The target is the [NiFe] hydrogenase assembly HybE family chaperone from Rhodocyclus tenuis.

Target sequence: MPAIGNSPSASPAIAPAAPAVSGALHLHRDNPSTLLEAVFGDVGRQRMAGLPFLNPRLRVEAVDFADWQGHWLGVLITPWAMNLLLLPASEQGWPRLTQGAIRRVAFAAGNYDFVASVDARLGELHTCSLFSPVLEFADQDSARQTARAARIALTTLDDLAAVDTHAAGEISAPLSRRDFLRRAWR

Starting nanobody, numbered sequentially along the chain: DVQLQESGGGSVQAGGSLTLSCTASGLISNYNPMGWYRQAPGKERELIATIASAGITIYKDSVQGRFIITRDNTGDNTKSTVTLQMNRLKPEDTAVYYCNTIDLLWYKETWGQGTRVTVSS

Predicted starting complex, target first:
């Protein structure tokens, strides 16, 4: 690839030692769901070549992207994975990271490691895998229901209400939200 | 960038065993599957074994029970190693074996250079 002929500066008013990250932060003033579906729909069309772990019963869908602490948090379903995504709505409170860098994000349900990714259309986003792969989902509706449950469980203070559901017909010990997310995480 | 380094190929008599190893460097998530494909001369590359997060494994039918894929997820998240223990080898297992990993956010593959396995009758 040709060298990027750049010295992009995040801010000309800030001391030069601050950014390890080049390029301007792409901010999402509006809900990024439609853009996410377009971008990852393109990924699916361009890169699907019969690789393992593809679930053909699923399609790309952005689920329940909404404000969380000033930024967009939601779940992206694809035929190959289900991921929590964080996208910036403003520069405030967004830690700039380079591709592949990890940060811990604290939710009501616990702390989770997110990995930074940089895309030409989406800009910088931080991602955490929920399911990799997604072969266990029989259809889009079941994947969506799981995505919604994960989004709710992650950000609510009541660990037992959303995930302490009893399977029909058996005695159940309470399943904590952390245990549910840990199982989905695997 | 993820870089894959394979080792362990060689020649063996039918019925013998070999262990292939693949180290991924720059890999930062145990959620990306790693696995092995093989390609015999004049044939298409085929999946042999792969292991994803949550311990999910897939094996080609003809190697199930003979080949075992394992992954070492201990240590830091910049390095990951997958091994393929190949037992009761047959001449039809002769091929170049390629390590592979898939970035499951972007559905992007990375391949190793390949290591040759020859099984003599």
């Amino acid at each position: 690839m040709p060298a990027i002929g750049n010295s992009p500066s995040a801010s000309p008013a800030i001391a030069p030692a601050a950014p390890a990250v080049s390029g301007a932060l792409h901010l999402h003033r509006d809900n990024p769901s439609t853009l996410l579906e377009a971008v990852f729909g393109d990924v699916g069309r361009q890169r699907m070549a019969g690789l393992p772990f593809l679930n053909p019963r699923l399609r790309v869908e952005a689920v329940d992207f909404a404000d969380w602490q000033g930024h967009w948090l939601g779940v992206l379903i694809t035929p190959w994975a289900m991921n929590l995504l964080l996208l910036p709505a403003s520069e405030q409170g967004w830690p700039r990271l380079t591709q592949g860098a990890i940060r811990r994000v604290a939710f009501a349900a616990g702390n989770y490691d997110f990995v930074a990714s940089v895309d030409a259309r989406l800009g910088e986003l931080h991602t955490c895998s929920l399911f990799s792969p997604v072969l266990e989902f029989a259809d889009q509706d079941s994947a969506r229901q799981t995505a919604r449950a994960a989004r709710i469980a992650l950000t609510t203070l009541d660990d037992l209400a959303a995930v302490d559901t009893h399977a029909a017909g058996e005695i159940s010990a309470p399943l904590s939200r952390r245990d549910f997310l840990r199982r989905a995480w695997r | 960038d993820v870089q894959l380094q394979e080792s362990g190929g060689g020649s063996v008599q039918a019925g013998g065993s070999l262990t292939l190893s693949c180290t991924a460097s720059g890999l930062i998530s145990n959620y990306n599957p790693m696995g092995w494909y093989r390609q015999a001369p004049g044939k298409e590359r085929e999946l042999i074994a792969t292991i994803a997060s949550a311990g999910i494994t897939i094996y080609k039918d003809s190697v199930q029970g003979r080949f075992i894929i394992t992954r070492d997820n201990t240590g830091d998240n910049t390095k990951s190693t997958v091994t393929l223990q190949m037992n009761r080898l047959k001449p039809e297992d002769t091929a170049v074996y390629y390590c592979n990993t898939i970035d499951l956010l972007w559905y992007k593959e990375t391949w190793g250079q390949g290591t040759r396995v020859t099984v003599s009758s």

Every structure and binding outcome here comes from a prediction model, and none is measured in the lab.

What does Ser53Trp + Tyr107Phe do to the starting binder? In CDR2, Ser53 hydrogen-bonds to the backbone of the target's Ser132. In CDR3, Tyr107 rests against the target's Arg47, Leu51, Leu54 and Trp80.

Result: The candidate is less likely to bind, by the model, and the start remains the running best. Phe107 keeps the same neighbors, while Trp53 trades the hydrogen bond for contact with the target's Arg186. The binder shifts, perhaps to fit the bulkier residue, but either edit could be responsible.

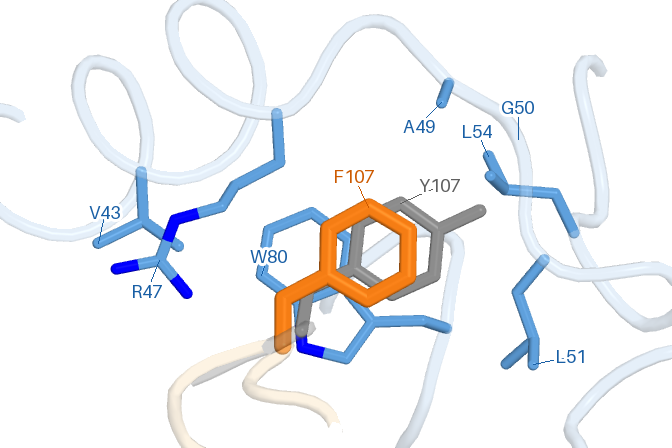
Tyr107Phe, with the old side chain in gray, the new one in orange, and target residues including Arg47, Leu51 and Trp80 in blue. Only one of the repeated predictions is pictured each time, with dashes for its possible hydrogen bonds; the text goes by what most predictions agree on, which may be fewer bonds.

How does Asn30Asp + Leu104Phe compare with the start? Asn30, in CDR1, has no steady contact. Leu104, in CDR3, touches the target's Trp80 and Ser132, and its backbone hydrogen-bonds to Trp80.

Result: The pair is expected to help and becomes the running best. Phe104 keeps the backbone bond and meets the target's Phe53, Ser132 and Pro133. Asp30 finds no steady partner, so a ring fitting against the nonpolar Phe53 and Pro133 is the likelier explanation.

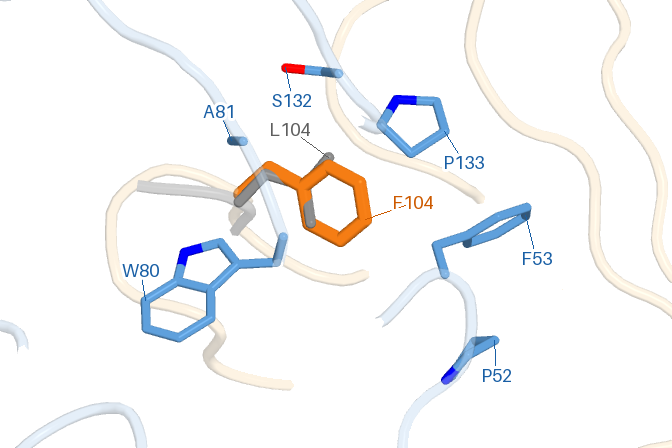
Leu104Phe beside the target's Phe53, Trp80, Ser132 and Pro133.

What happens with Leu105Met + Trp106Tyr? Leu105 lies against the target's Phe40, Asn83 and Thr127, with a backbone bond to Trp80. Trp106 touches the target's Val39, Phe40, Val43 and Asp119 and hydrogen-bonds to Arg47 and Ser117.

Result: By the model, binding becomes far less likely. Met105 retains only the target's Thr127, and Tyr106 moves toward Gln99, Gly100 and Ala116. Both leave the target's Phe40, which suggests that covering this hydrophobic patch matters.

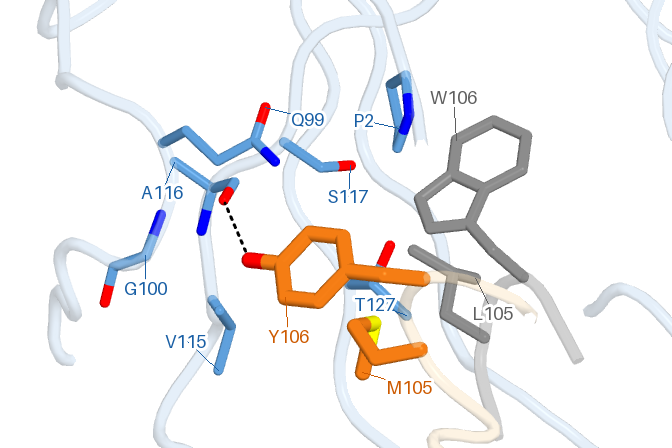
Leu105Met + Trp106Tyr near the target's Gln99, Gly100, Ser117 and Thr127.

How does Tyr31Gly + Tyr107Arg fare? Tyr31, in CDR1, leans on the target's Ser129 and Ser132. Tyr107 has its earlier neighbors and now also hydrogen-bonds to the backbone of the target's Leu51.

Result: These edits are expected to hurt greatly. Gly31 offers only a backbone bond to the target's Ser132. Arg107 makes hydrogen bonds along the target's helix around Arg47 but leaves Leu51 and Leu54. Lost packing at binder position 31, or two positive charges side by side, may be the cost.

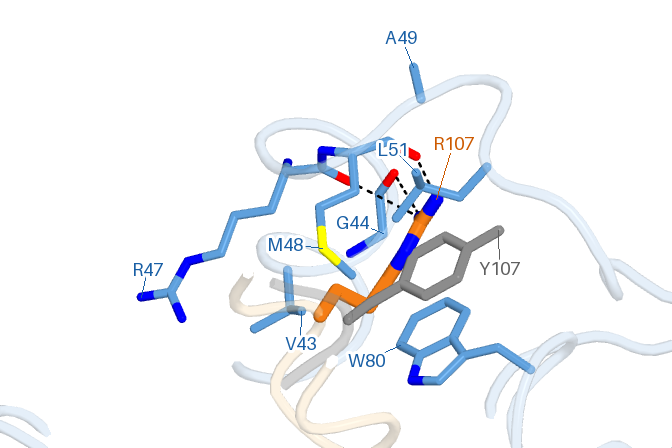
Tyr107Arg with the target's Val43, Gly44, Arg47, Met48 and Trp80.

What follows from Ile58Asn + Lys108Glu? Ile58, in CDR2, sits on the target's Phe53, and Lys108, in CDR3, only grazes the target's Arg47.

Result: This candidate is much less likely to bind, by the model. Glu108 forms a salt bridge with the target's Arg47, but Asn58 has no steady contact, and nearby binder residues lose the target's Pro52, Phe53 and Pro133. The charge pair probably cannot repay the loosened hydrophobic cluster.

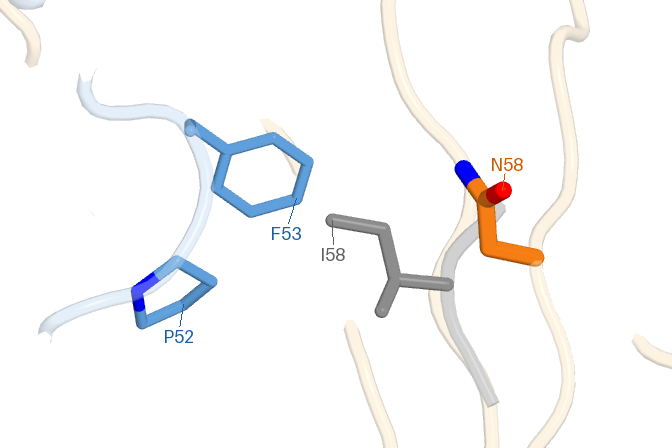
Ile58Asn near the target's Pro52 and Phe53.

What about Tyr31Trp + Phe104Val? Tyr31 contacts the target's Ser129 and Ser132, while Phe104 meets the target's Phe53, Ser132 and Pro133.

Result: The model expects the pair to hurt. Trp31 spreads over the target's Ser129 through Ser132 and reaches its C-terminal tail. Val104, however, loses the target's Phe53 and Pro133. Broader contact in CDR1 apparently does not make up for the shorter side chain in CDR3.

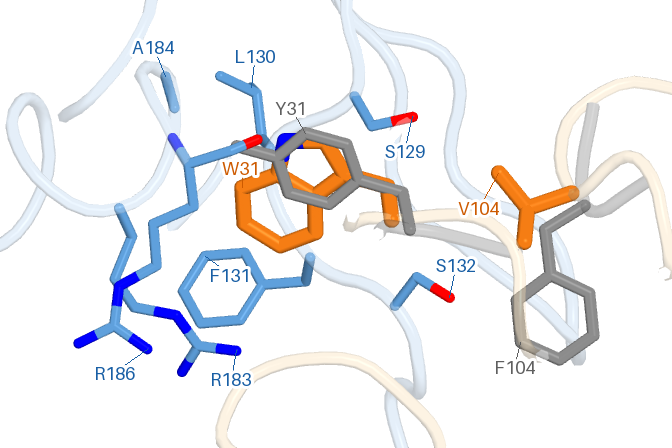
Tyr31Trp + Phe104Val, with the target's Ser129 through Ser132, Arg183, Ala184 and Arg186.

Where does Tyr31Gln + Ile51Val lead? Tyr31 lies across the same two target serines, and Ile51, in CDR2, just brushes the target's Phe53.

Result: Binding is less likely, by the model. Gln31 touches only the target's Ser129, and Val51 has no steady contact. Reduced coverage of the target's Ser132 may contribute, though the edits cannot be separated.

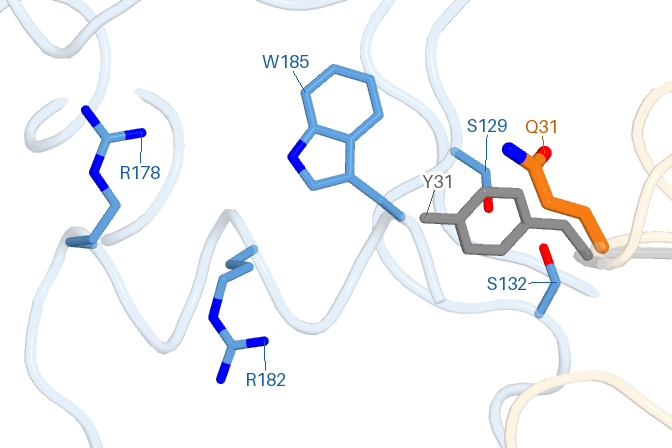
Tyr31Gln near the target's Ser129, Ser132 and Trp185.

What is the effect of Pro33Leu + Ile56Asn? Pro33, in CDR1, rests on the target's Phe53, and Ile56, in CDR2, on the target's Pro133.

Result: The edits are expected to hurt, and the binder takes a different pose. Leu33 still reaches the target's Phe53, but Asn56 has no steady partner. Losing proline's rigidity or placing a polar group at a nonpolar contact could each unsettle the fit.

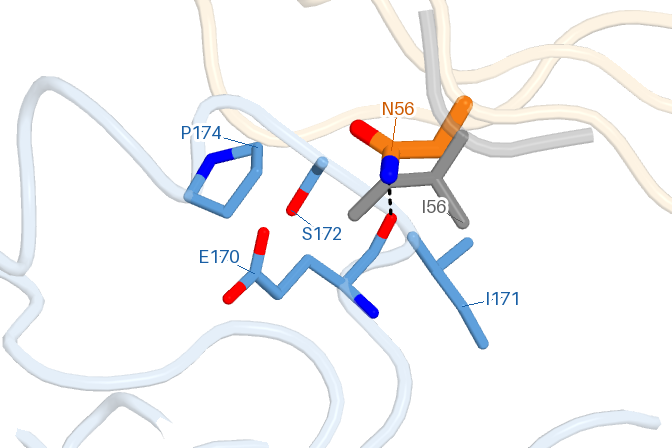
Ile56Asn, with the old binder laid onto the new pose, near the target's Glu170, Ile171, Ser172 and Pro174.

How does Phe104Met + Tyr107Gly turn out? Phe104 meets the target's Phe53, Ser132 and Pro133, and Tyr107 covers the target's Arg47, Leu51, Leu54 and Trp80.

Result: The candidate is about as likely to bind, by the model, and the running best stands. Met104 holds only the target's Trp80, and Gly107 makes little contact. The contacts do not explain why so much packing can go without penalty.

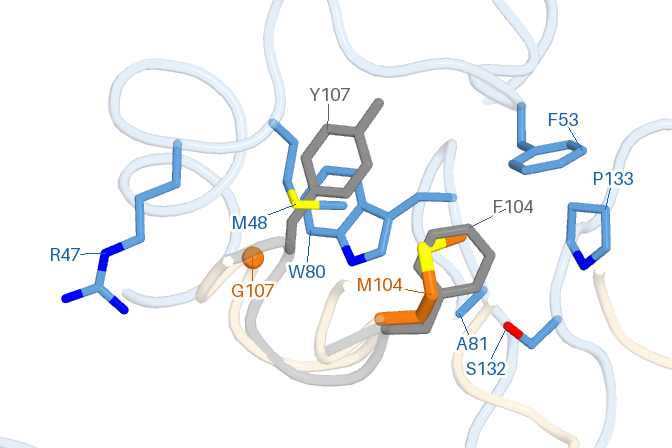
Phe104Met + Tyr107Gly among the target's Arg47, Met48, Phe53, Trp80 and Pro133.

What does Ala52Gly + Leu105Ile bring? Ala52, in CDR2, touches the target's Phe53, and Leu105 touches the target's Phe40, Asn83 and Thr127.

Result: This combination is expected to hurt. Ile105 keeps leucine's partners, but Gly52 hardly reaches the target's Phe53, and the binder's Ile56 slips off the target's Pro133. Alanine's methyl group may help seat CDR2, although isoleucine's branching could also matter.

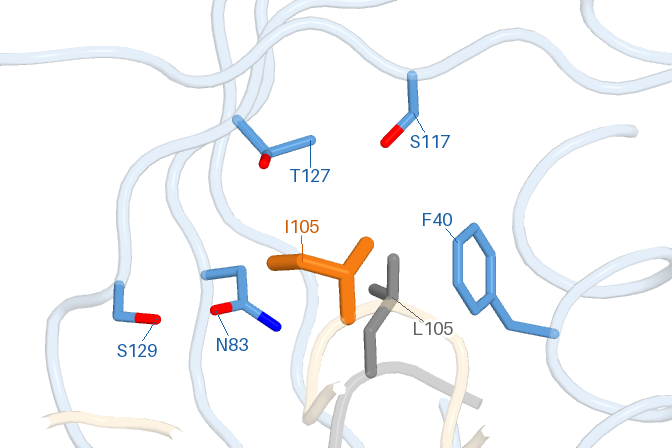
Leu105Ile with the target's Phe40, Asn83 and Thr127.

And Tyr31Ala + Ala52Gly? Tyr31 rests on the target's Ser129 and Ser132, and Ala52 on the target's Phe53.

Result: The model makes binding far less likely. Ala31 only skims the serines, Gly52 has no steady contact, and other binder residues let go of the target's Pro52 and Pro133. Trimming both loops probably leaves too little support.

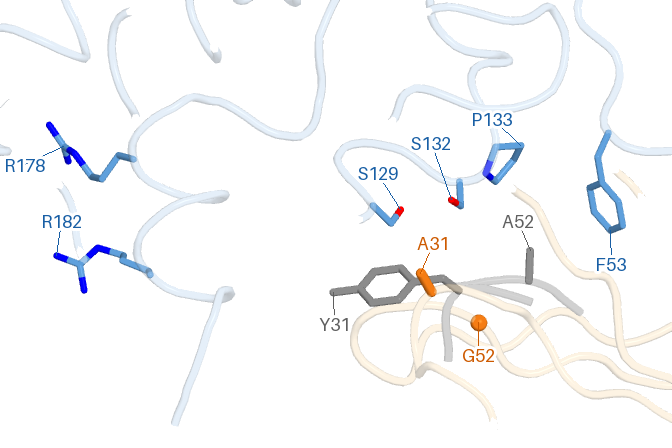
Tyr31Ala + Ala52Gly near the target's Phe53, Ser129, Ser132 and Pro133.

How does the binder take Ile51Val + Phe104Trp? Ile51 lightly touches the target's Phe53, and Phe104 sits against the target's Phe53, Ser132 and Pro133.

Result: The pair is expected to hurt a great deal. Val51 has no steady contact, and Trp104 gains the target's Trp80 but loses Pro133. The binder's Pro33 and Thr50 also lose their packing, so the larger ring may be crowding its neighbors away.

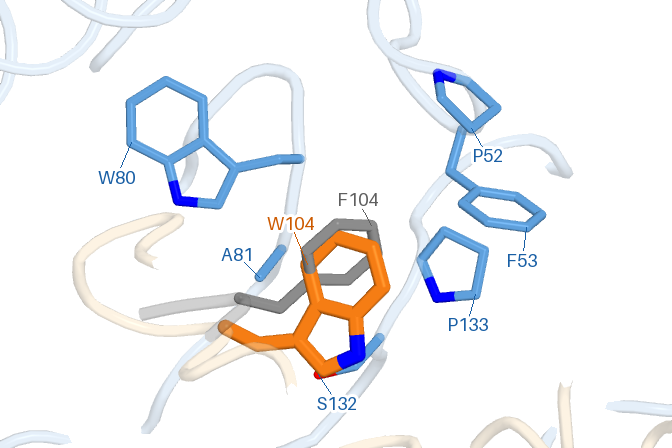
Phe104Trp beside the target's Pro52, Phe53, Trp80 and Ser132.

What comes of Tyr31Gln + Tyr107Trp? Tyr31 contacts the two target serines. Tyr107 lies against the target's Arg47, Leu51, Leu54 and Trp80 and bonds to the Leu51 backbone.

Result: By the model, this candidate is far less likely to bind. Gln31 hydrogen-bonds to the target's Ser129 but again leaves Ser132. Trp107 keeps the packing without the hydrogen bond, and the binder's Trp106 loses its backbone bond to the target's Arg47. Extra bulk at position 107 may strain the loop.

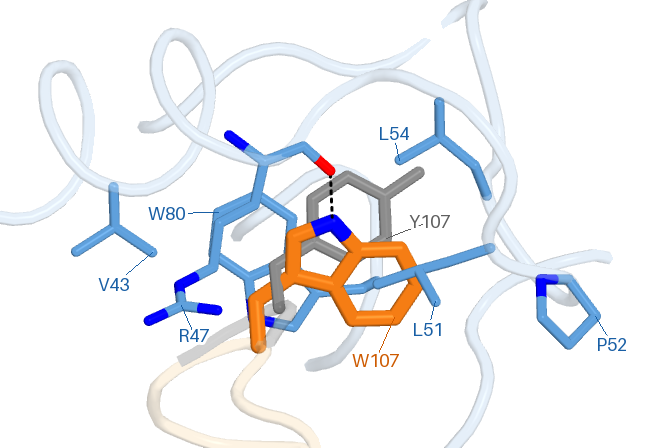
Tyr107Trp with the target's Arg47, Leu51, Leu54 and Trp80.

What does Ile56Val + Tyr107Gly do? Ile56 touches the target's Pro133, and Tyr107 spans the target's Arg47, Leu51, Leu54 and Trp80.

Result: Binding is more likely, by the model, and both edits join the running best. Gly107 makes little contact, but the binder shifts. Val56 meets the target's Phe53, Ala52 reaches the target's Pro133, and Phe104 gains the target's Met48. Smaller side chains may let the loops settle more snugly.

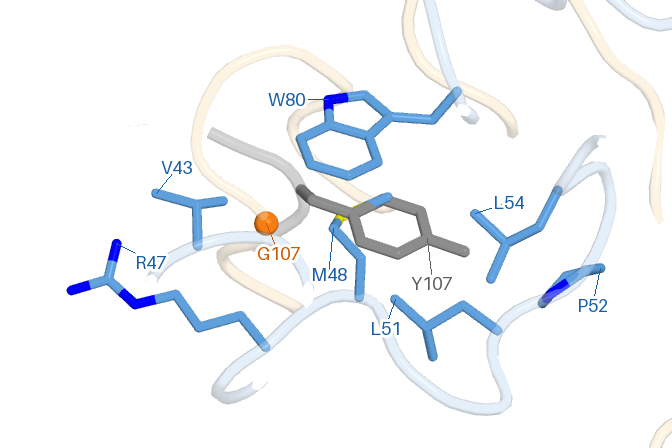
Tyr107Gly near the target's Val43, Arg47, Met48 and Leu51.

How does Tyr31Arg + Leu105Phe compare with the running best? Tyr31 now rests on the target's Ser129 and Ser132, with a backbone bond to Ser132. Leu105 touches the target's Phe40 and Thr127, with a backbone bond to Trp80.

Result: The edits are expected to help and are carried forward. Arg31 keeps those contacts and adds a hydrogen bond to the backbone of the target's Trp185. Phe105 extends to the target's Asn83, Leu85 and Leu125, plausibly filling a largely hydrophobic pocket more completely. Either edit or both may account for the gain.

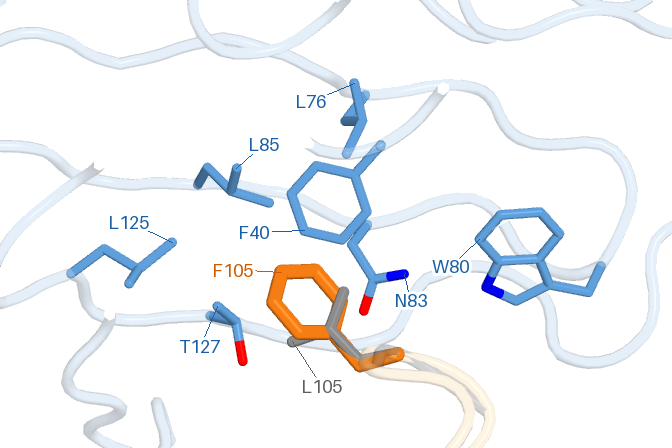
Leu105Phe among the target's Phe40, Asn83, Leu85, Leu125 and Thr127.

The best design overall carries Asn30Asp + Tyr31Arg + Ile56Val + Leu104Phe + Leu105Phe + Tyr107Gly. By the model, it is far more likely to bind than the start, and its predicted interface is confident.

Final sequence: DVQLQESGGGSVQAGGSLTLSCTASGLISDRNPMGWYRQAPGKERELIATIASAGVTIYKDSVQGRFIITRDNTGDNTKSTVTLQMNRLKPEDTAVYYCNTIDFFWGKETWGQGTRVTVSS

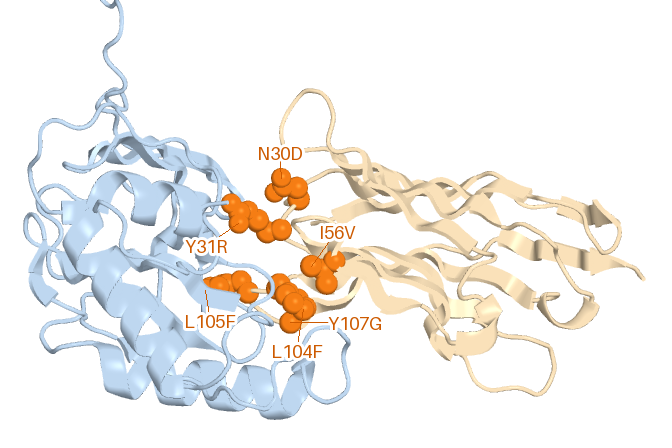
The whole final complex, with the target in pale blue, the binder in pale orange, and side chains that differ from the start as orange spheres.

What does this target want from a binder? The predictions favor three consecutive aromatic residues in CDR3. Phe104 lies against the target's Met48, Phe53, Trp80 and Pro133, Phe105 fills the pocket by Phe40, Leu85 and Leu125, and Trp106 covers Phe40 while bonding to Ser117. Their backbones add hydrogen bonds to the target's Trp80 and Arg47.

The predictions also favor compact, mostly nonpolar side chains around the target's Pro52 and Phe53, supplied by the binder's Pro33, Thr50, Ala52, Val56, Ile58 and Ile102. Binder position 31 appears to suit a long side chain that reaches both target serines, as arginine and tyrosine do, while position 107 can go without a side chain.

Candidates are predicted to fare worse with asparagine at binder position 56 or 58, glycine at 52, glycine, alanine or glutamine at 31, valine or tryptophan at 104, and arginine or tryptophan at 107. The same holds for edits that pull positions 105 and 106 off the target's Phe40. Because every edit comes paired with another, each single-position preference remains an inference.